The binder covers a surface of β-strands and adjoining loops on an immunoglobulin V-set domain-containing protein from the pufferfish Tetraodon nigroviridis. Two target strands offer backbone for pairing, with aromatic and aliphatic side chains close by.

Target sequence: CLHRIPNYNQILWYKKSNQELQLLGYMYFNNPNIENGINATIEGDANKDKTCTLILESLDLHSSAVYFCAANTVTNTQPAYFGPGTKLTVL

Starting minibinder, 94 residues: SKRKRVIVEKDGGRAVVLEKVDGKLPMILTDDAEKYMKEDPDIEVVYFTLKDLKKNSEKLKRELVQAIKELVGGDGDVDVKVDYDDDMFEITIN

The binder's third strand pairs with the target's Leu54 to Leu59, and its sixth strand with the target's Lys87 to Leu91. Every structure and outcome here is computed rather than measured. Each design is compared with the working design, the best so far, which is initially the starting minibinder.

## Design 1: position 91

The edit is leucine in place of the binder's Ile91, whose backbone hydrogen-bonds to target Lys87 and Thr89. Predicted affinity is essentially unchanged, and the edit is not kept. Leucine meets target Leu88, but the backbone bond to Lys87 goes, as does that between binder Ile93 and target Thr89. Added packing may offset lost pairing.

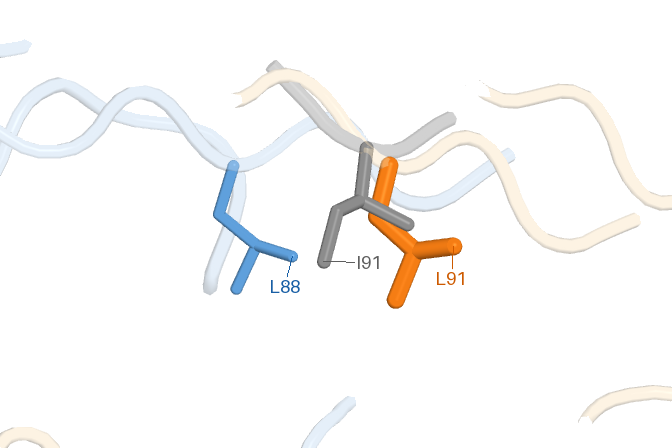
Leucine in place of Ile91 near target Leu88, with the old side chain gray, the new one orange and target residues blue. Throughout, dashed lines are the polar contacts of just the one model drawn; only those that persist from model to model count as bonds in the text.

## Design 2: position 18

Lysine goes in place of Leu18, a residue of the binder's second strand that only grazes target Leu59. Predicted affinity falls sharply, and the edit is dropped. No reliable complex emerges. So faint a contact hardly explains this; perhaps the charge disturbs the binder's own hydrophobic packing.

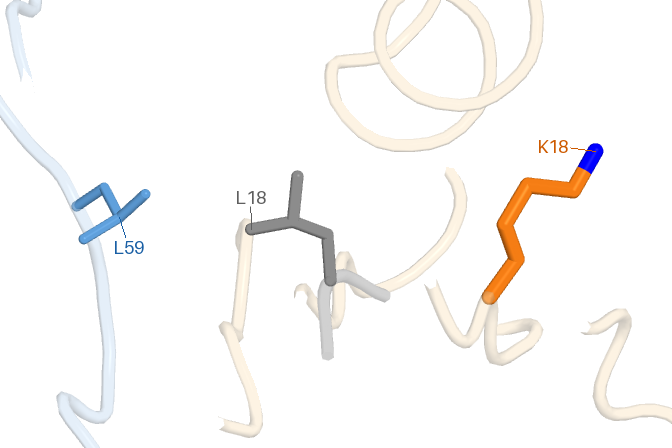
Lysine in place of Leu18, overlaid on the earlier pose, with target Leu59.

## Design 3: positions 25 and 93

The binder takes isoleucine in place of Leu25 and threonine in place of Ile93. Leu25 rests against target Leu59 and bonds to its backbone, while Ile93 pairs with target Thr89 and Leu91. This is a far poorer predicted binder and is discarded. Its placement is uncertain, and since both pairing strands change, neither edit can be singled out.

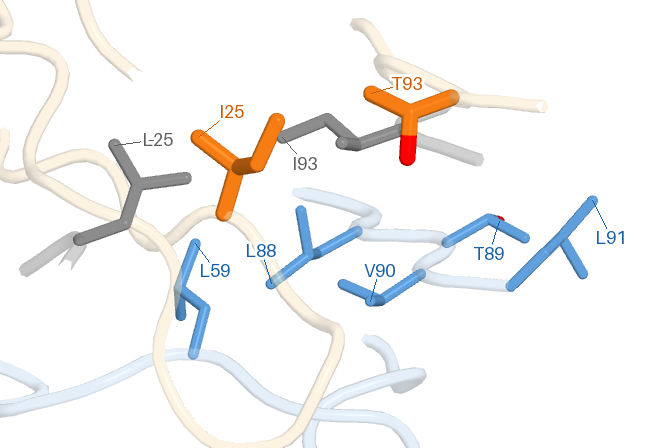
Isoleucine in place of Leu25 and threonine in place of Ile93, overlaid on the earlier pose, with target Leu59 and Leu88 to Leu91.

## Design 4: positions 29 and 90

The binder edits are phenylalanine in place of Leu29, which touches target Trp13, Leu54 and Thr86, and aspartate in place of Glu90, which lies against target Lys87. The pair is disfavored by the calculation and set aside. The ring additionally reaches target Leu56 and Tyr67, and aspartate forms a salt bridge with Lys87, but binder Phe89 loses its backbone bond to that lysine. Strand pairing may outweigh these gains, though the responsible edit is unknown.

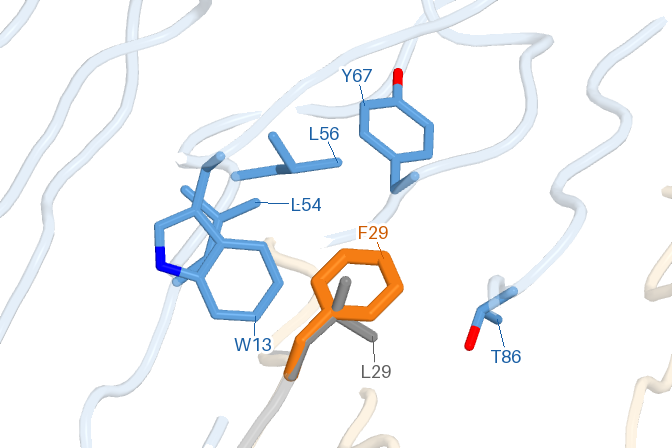
Phenylalanine in place of Leu29 among target Trp13, Leu54, Leu56, Tyr67 and Thr86.

## Design 5: position 93

Valine goes in place of the binder's Ile93, the backbone partner of target Thr89 and Leu91. The predicted effect is strongly negative, so isoleucine stays. The binder finds no dependable position. Backbone bonds alone do not explain this, but isoleucine's extra bulk may seat the strand, which would also fit the threonine result in design 3.

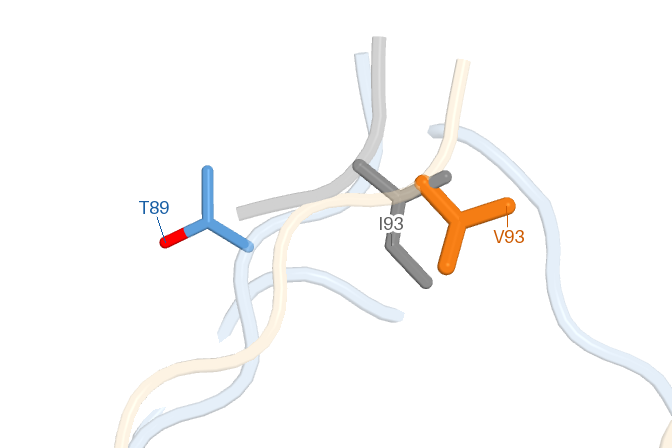
Valine in place of Ile93 beside target Thr89.

## Design 6: positions 14 and 30

The binder receives isoleucine in place of Arg14, which touches target Pro84, and aspartate in place of Thr30, which contacts and hydrogen-bonds to target Thr53. The combination is expected to reduce affinity greatly and is abandoned. No credible complex is modelled. Losing arginine's reach or exchanging a hydroxyl for a charge could each be responsible.

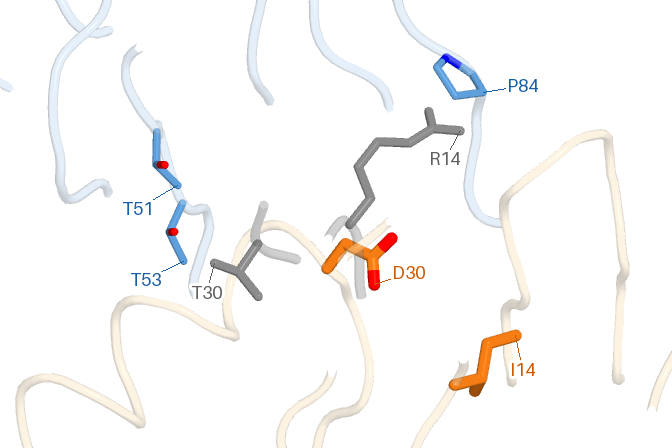
Isoleucine in place of Arg14 and aspartate in place of Thr30, overlaid on the earlier pose, with target Thr51, Thr53 and Pro84.

## Design 7: position 25

The edit is valine in place of the binder's Leu25, which meets target Leu59 through both side chain and backbone. Predicted affinity holds steady, and leucine is retained. The shorter valine only brushes target Glu57, Ser58 and Leu59, suggesting that close packing here contributes little.

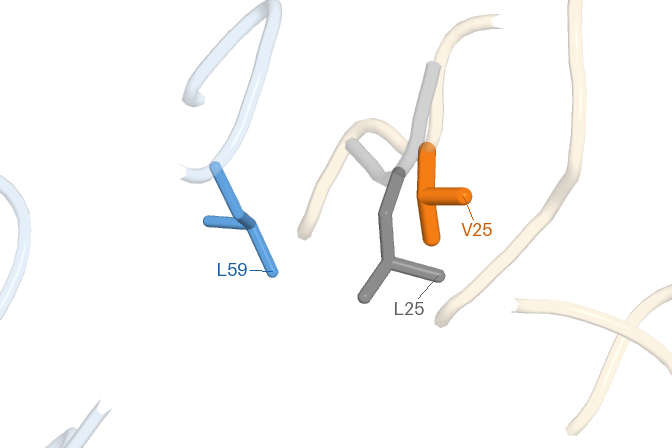
Valine in place of Leu25 near target Leu59.

## Design 8: positions 14 and 89

The binder carries lysine in place of Arg14, the neighbor of target Pro84, and asparagine in place of Phe89, whose backbone bonds to target Lys87. Predicted affinity drops steeply, and neither edit is kept. The pose is unreliable. Lysine preserves the charge but not the guanidinium group, while asparagine removes a large hydrophobic side chain; either loss might matter.

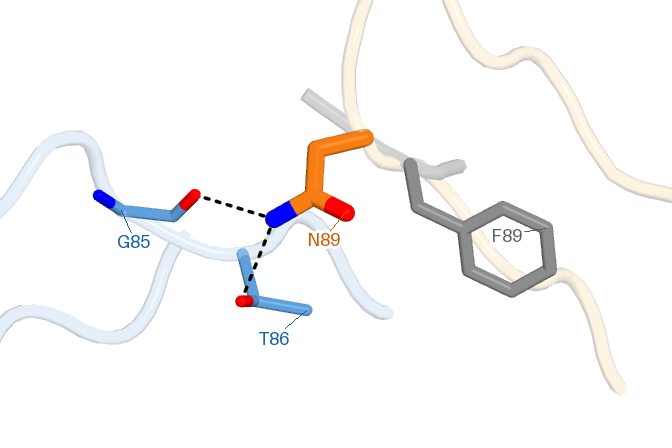
Asparagine in place of Phe89 with target Gly85 and Thr86.

## Design 9: position 89

Leucine goes in place of the binder's Phe89, the loop residue paired with target Lys87. The predicted effect is neutral, leaving the working design as it is. Leucine makes only glancing contact with target Thr86 and Lys87, and binder Met88 leaves target Val66. The aromatic ring appears dispensable, at least when a hydrophobic side chain replaces it.

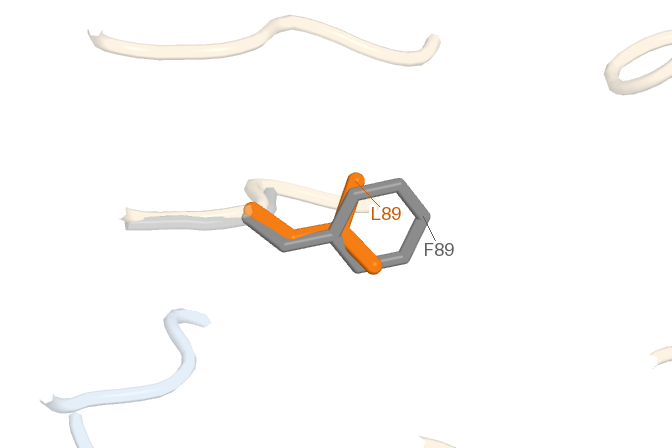
Leucine in place of Phe89, with no target residue near enough to draw.

## Design 10: positions 30 and 93

The binder has serine in place of Thr30, which hydrogen-bonds to target Thr53, and valine in place of Ile93, which pairs with target Thr89 and Leu91. The calculation strongly disfavors this design, and it is dropped. No trustworthy arrangement appears. Valine did the same alone in design 5, so little can be learned about serine.

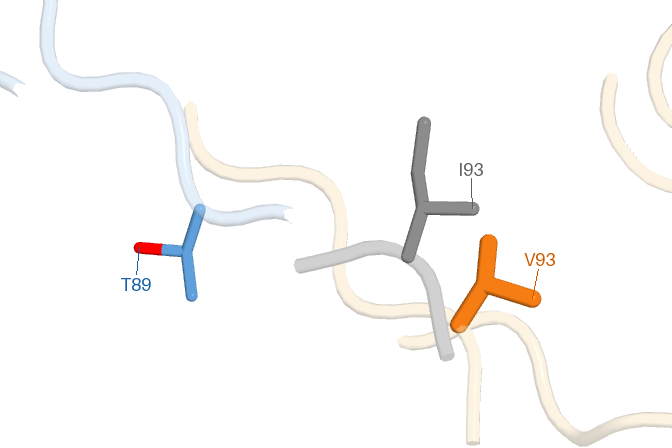
Valine in place of Ile93 next to target Thr89.

## Design 11: position 26

Asparagine goes in place of Pro26, which lies against target Glu57 from the binder's third strand. Predicted affinity rises, and this becomes the working design. Asparagine keeps that contact and hydrogen-bonds to the backbone of target Ser58, while binder Leu25 gains a backbone bond to the same serine. Removing proline's rigid ring probably lets the strand pair more fully, with the side-chain amide adding support.

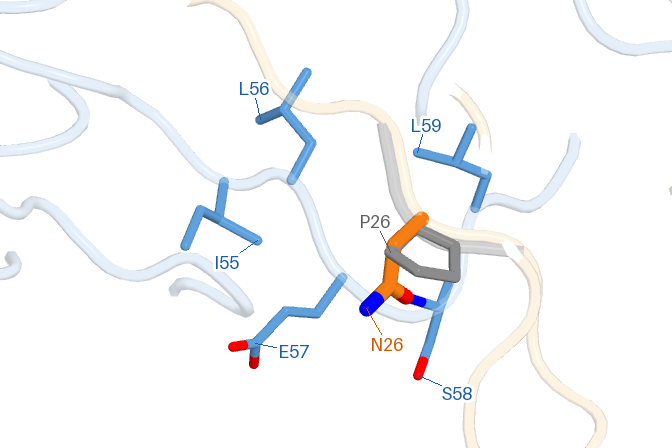
Asparagine in place of Pro26 alongside target Ile55 to Leu59.

## Design 12: position 37

The edit is leucine in place of Met37, in the binder's first helix and without lasting target contact. The calculation shows no preference, so methionine remains. Leucine also stays clear of the target, as suits a conservative exchange outside the interface, although binder Met88 loses a contact with target Lys87.

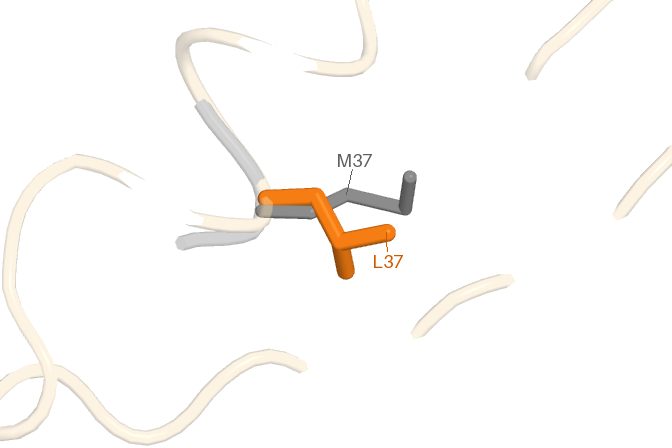
Leucine in place of Met37, with no target residue within drawing range.

## Design 13: position 25

Proline goes in place of the binder's Leu25, which touches target Leu59 and now pairs with both Ser58 and Leu59. The design is an equivalent predicted binder and is not adopted. All these contacts persist. Proline cannot donate a backbone hydrogen bond, so the pairing presumably uses this position's carbonyl.

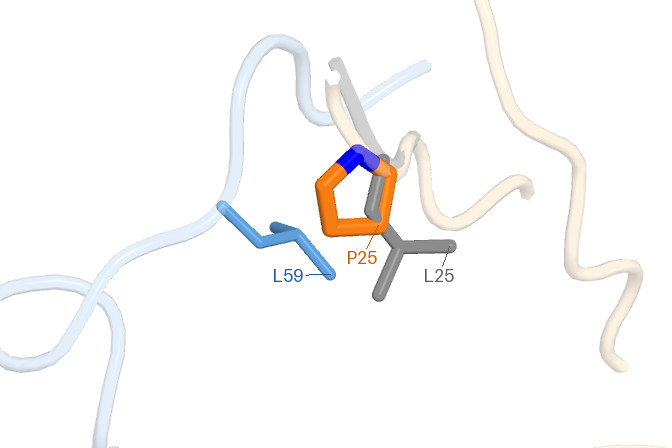
Proline in place of Leu25 with target Leu59.

## Design 14: position 92

The binder takes isoleucine in place of Thr92, which sits against target Thr89. Predicted affinity stays level, and threonine is kept. Isoleucine makes the same contact. Both side chains are β-branched and suit a strand, so the hydroxyl seems unnecessary.

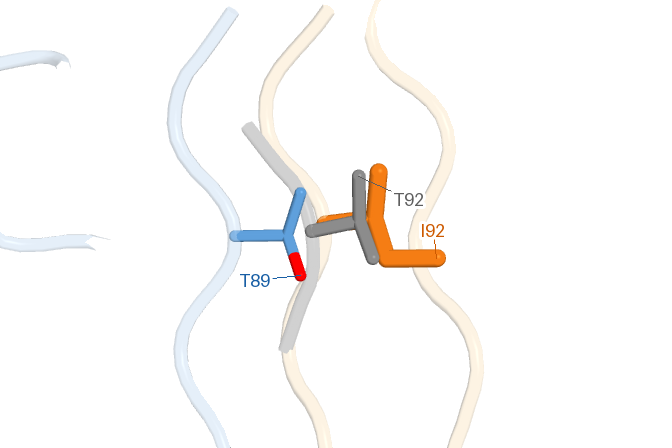
Isoleucine in place of Thr92 beside target Thr89.

## Design 15: positions 25 and 91

The binder edits are asparagine in place of Leu25, paired with target Ser58 and Leu59, and glutamate in place of Ile91, paired with target Lys87 and Thr89. They are expected to reduce affinity and are not carried forward.

Asparagine keeps the backbone bonds but loses the packing against Leu59, and glutamate makes no stable target contact. The binder shifts: its Leu29 reaches target Tyr67 and its Asp79 pairs with target Leu91, but its Lys35 loses a salt bridge to target Glu43, and its Asp32 and Met88 lose contacts. Given the tolerance at position 25, a charge in the sixth strand is the likelier cause, though it is not tested alone.

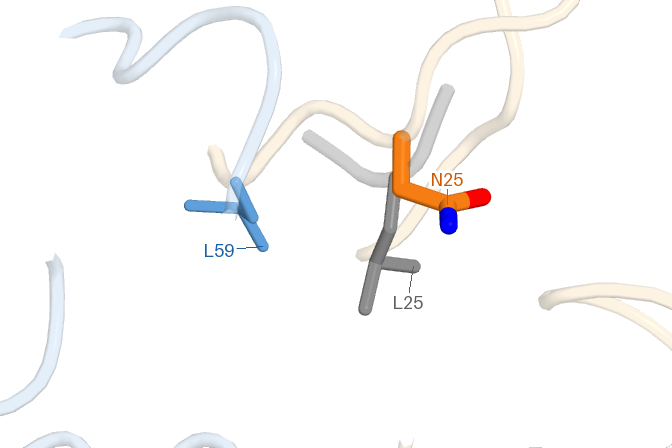
Asparagine in place of Leu25 near target Leu59.

## Design 16: position 88

Serine goes in place of the binder's Met88, a loop residue touching target Gly85 and Lys87. Predicted affinity is about the same, so the working design stands. Serine just skims Gly85, while binder Met27 picks up contact with target Tyr67. The long methionine side chain seems to add little.

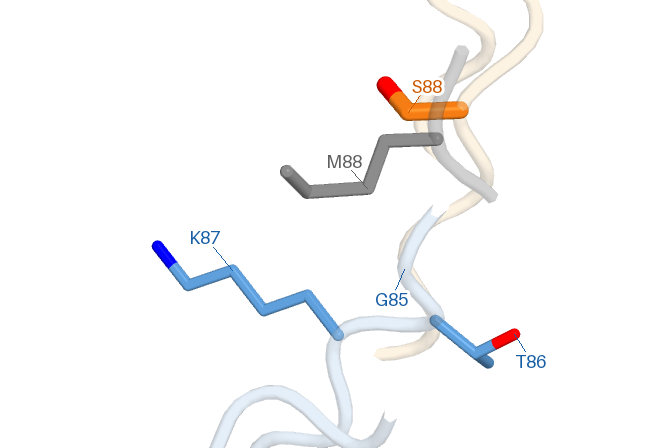
Serine in place of Met88 with target Gly85, Thr86 and Lys87.

## Design 17: position 31

The edit is asparagine in place of the binder's Asp31, which touches target Cys1 and Leu2 and hydrogen-bonds to their backbone. The predicted effect is negligible, and aspartate stays. Asparagine still touches both but bonds only to Cys1, and binder Asp32 leaves target Thr51. A neutral polar group apparently serves as well as a charged one.

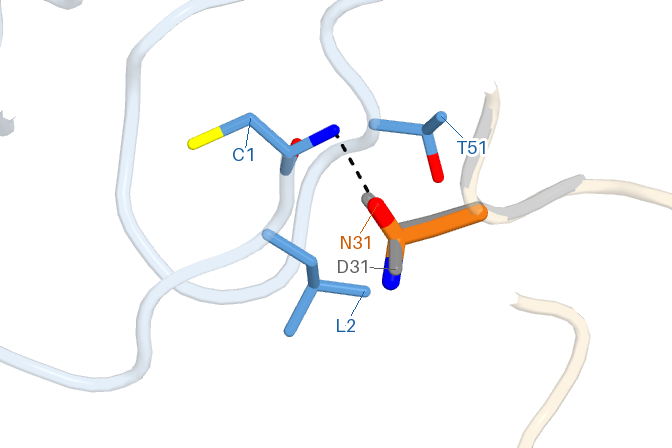
Asparagine in place of Asp31 with target Cys1, Leu2 and Thr51.

## Design 18: positions 2 and 89

The binder receives proline in place of Lys2, which has no regular target contact, and leucine in place of Phe89, now backbone-bonded to target Gly85 and Lys87. This is a better predicted binder, and both edits enter the working design. Proline stays off the target, leucine keeps only the Lys87 bond, and binder Lys10 gains a hydrogen bond to the Gly85 backbone. The leucine edit was neutral in design 9, so the gain could come from proline, the combination, or the presence of the binder's Asn26.

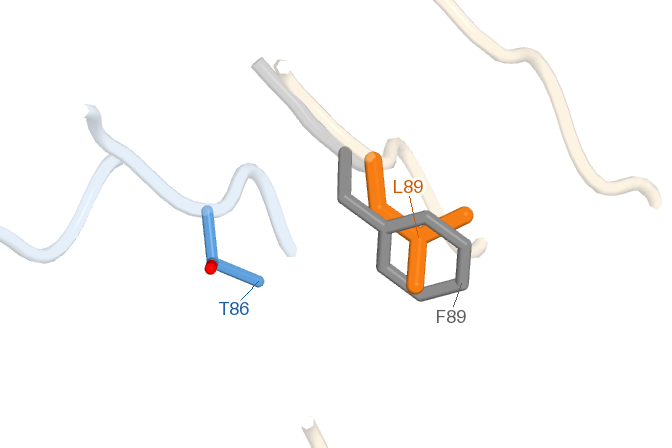
Leucine in place of Phe89 near target Thr86.

## Design 19: position 12

Aspartate goes in place of Gly12, a binder loop residue with no persistent target contact. The edit is expected to enhance affinity and joins the working design. Aspartate does not engage the target either, but nearby binder Arg14 now rests on target Phe82. The effect is probably indirect, perhaps a less flexible loop positioning the arginine.

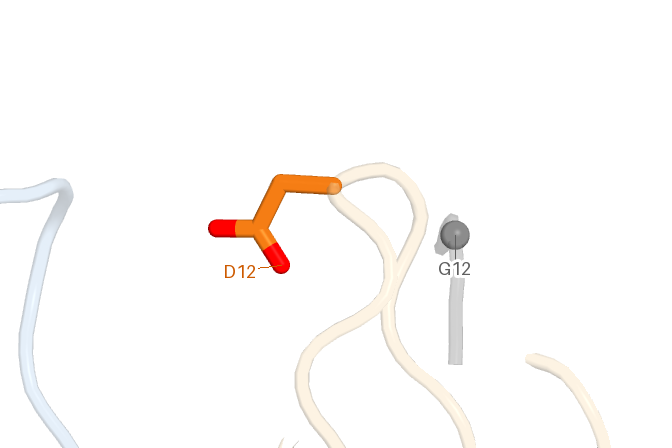
Aspartate in place of Gly12, with the earlier binder overlaid on the new pose and no target residue near enough to draw.

## The resulting complex

Design 19 is the best overall and a far better predicted binder than the start, with a confidently modelled interface. It carries Pro2, Asp12, Asn26 and Leu89.

Its sequence: SPRKRVIVEKDDGRAVVLEKVDGKLNMILTDDAEKYMKEDPDIEVVYFTLKDLKKNSEKLKRELVQAIKELVGGDGDVDVKVDYDDDMLEITIN

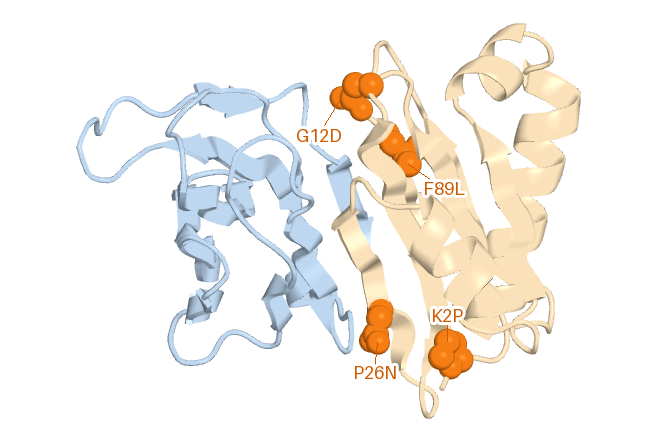
The whole complex, with the target pale blue, the binder pale orange and side chains that differ from the start as orange spheres.

## What this target wants

The predictions favor backbone pairing along both target stretches, Leu54 to Leu59 and Lys87 to Leu91. On the binder's third strand, they prefer asparagine to proline at 26, facing target Ser58. Hydrophobic binder residues Met27 and Leu29 cover target Trp13, Leu54, Leu59, Tyr67 and Leu88. On the sixth strand, the calculations favor retaining isoleucine at 93 and accept isoleucine or leucine at 91, with a hydrophobic residue at 89 just before the strand.

Around this core, the modelled binder places Thr30 on target Thr53, Asp31 on the target's N-terminal backbone, Lys35 on target Glu43, Lys10 on target Gly85 and Thr86, and Arg14 on target Phe82. Aspartate is favored over glycine at binder position 12, while positions 25, 31, 37, 88 and 92 tolerate the single edits tried.

The clearest predicted liabilities in the binder are lysine at 18 and a smaller side chain at 93. Replacing Arg14, enlarging Leu29 or charging position 91 also calls for caution, although each is disfavored only in combination with another edit.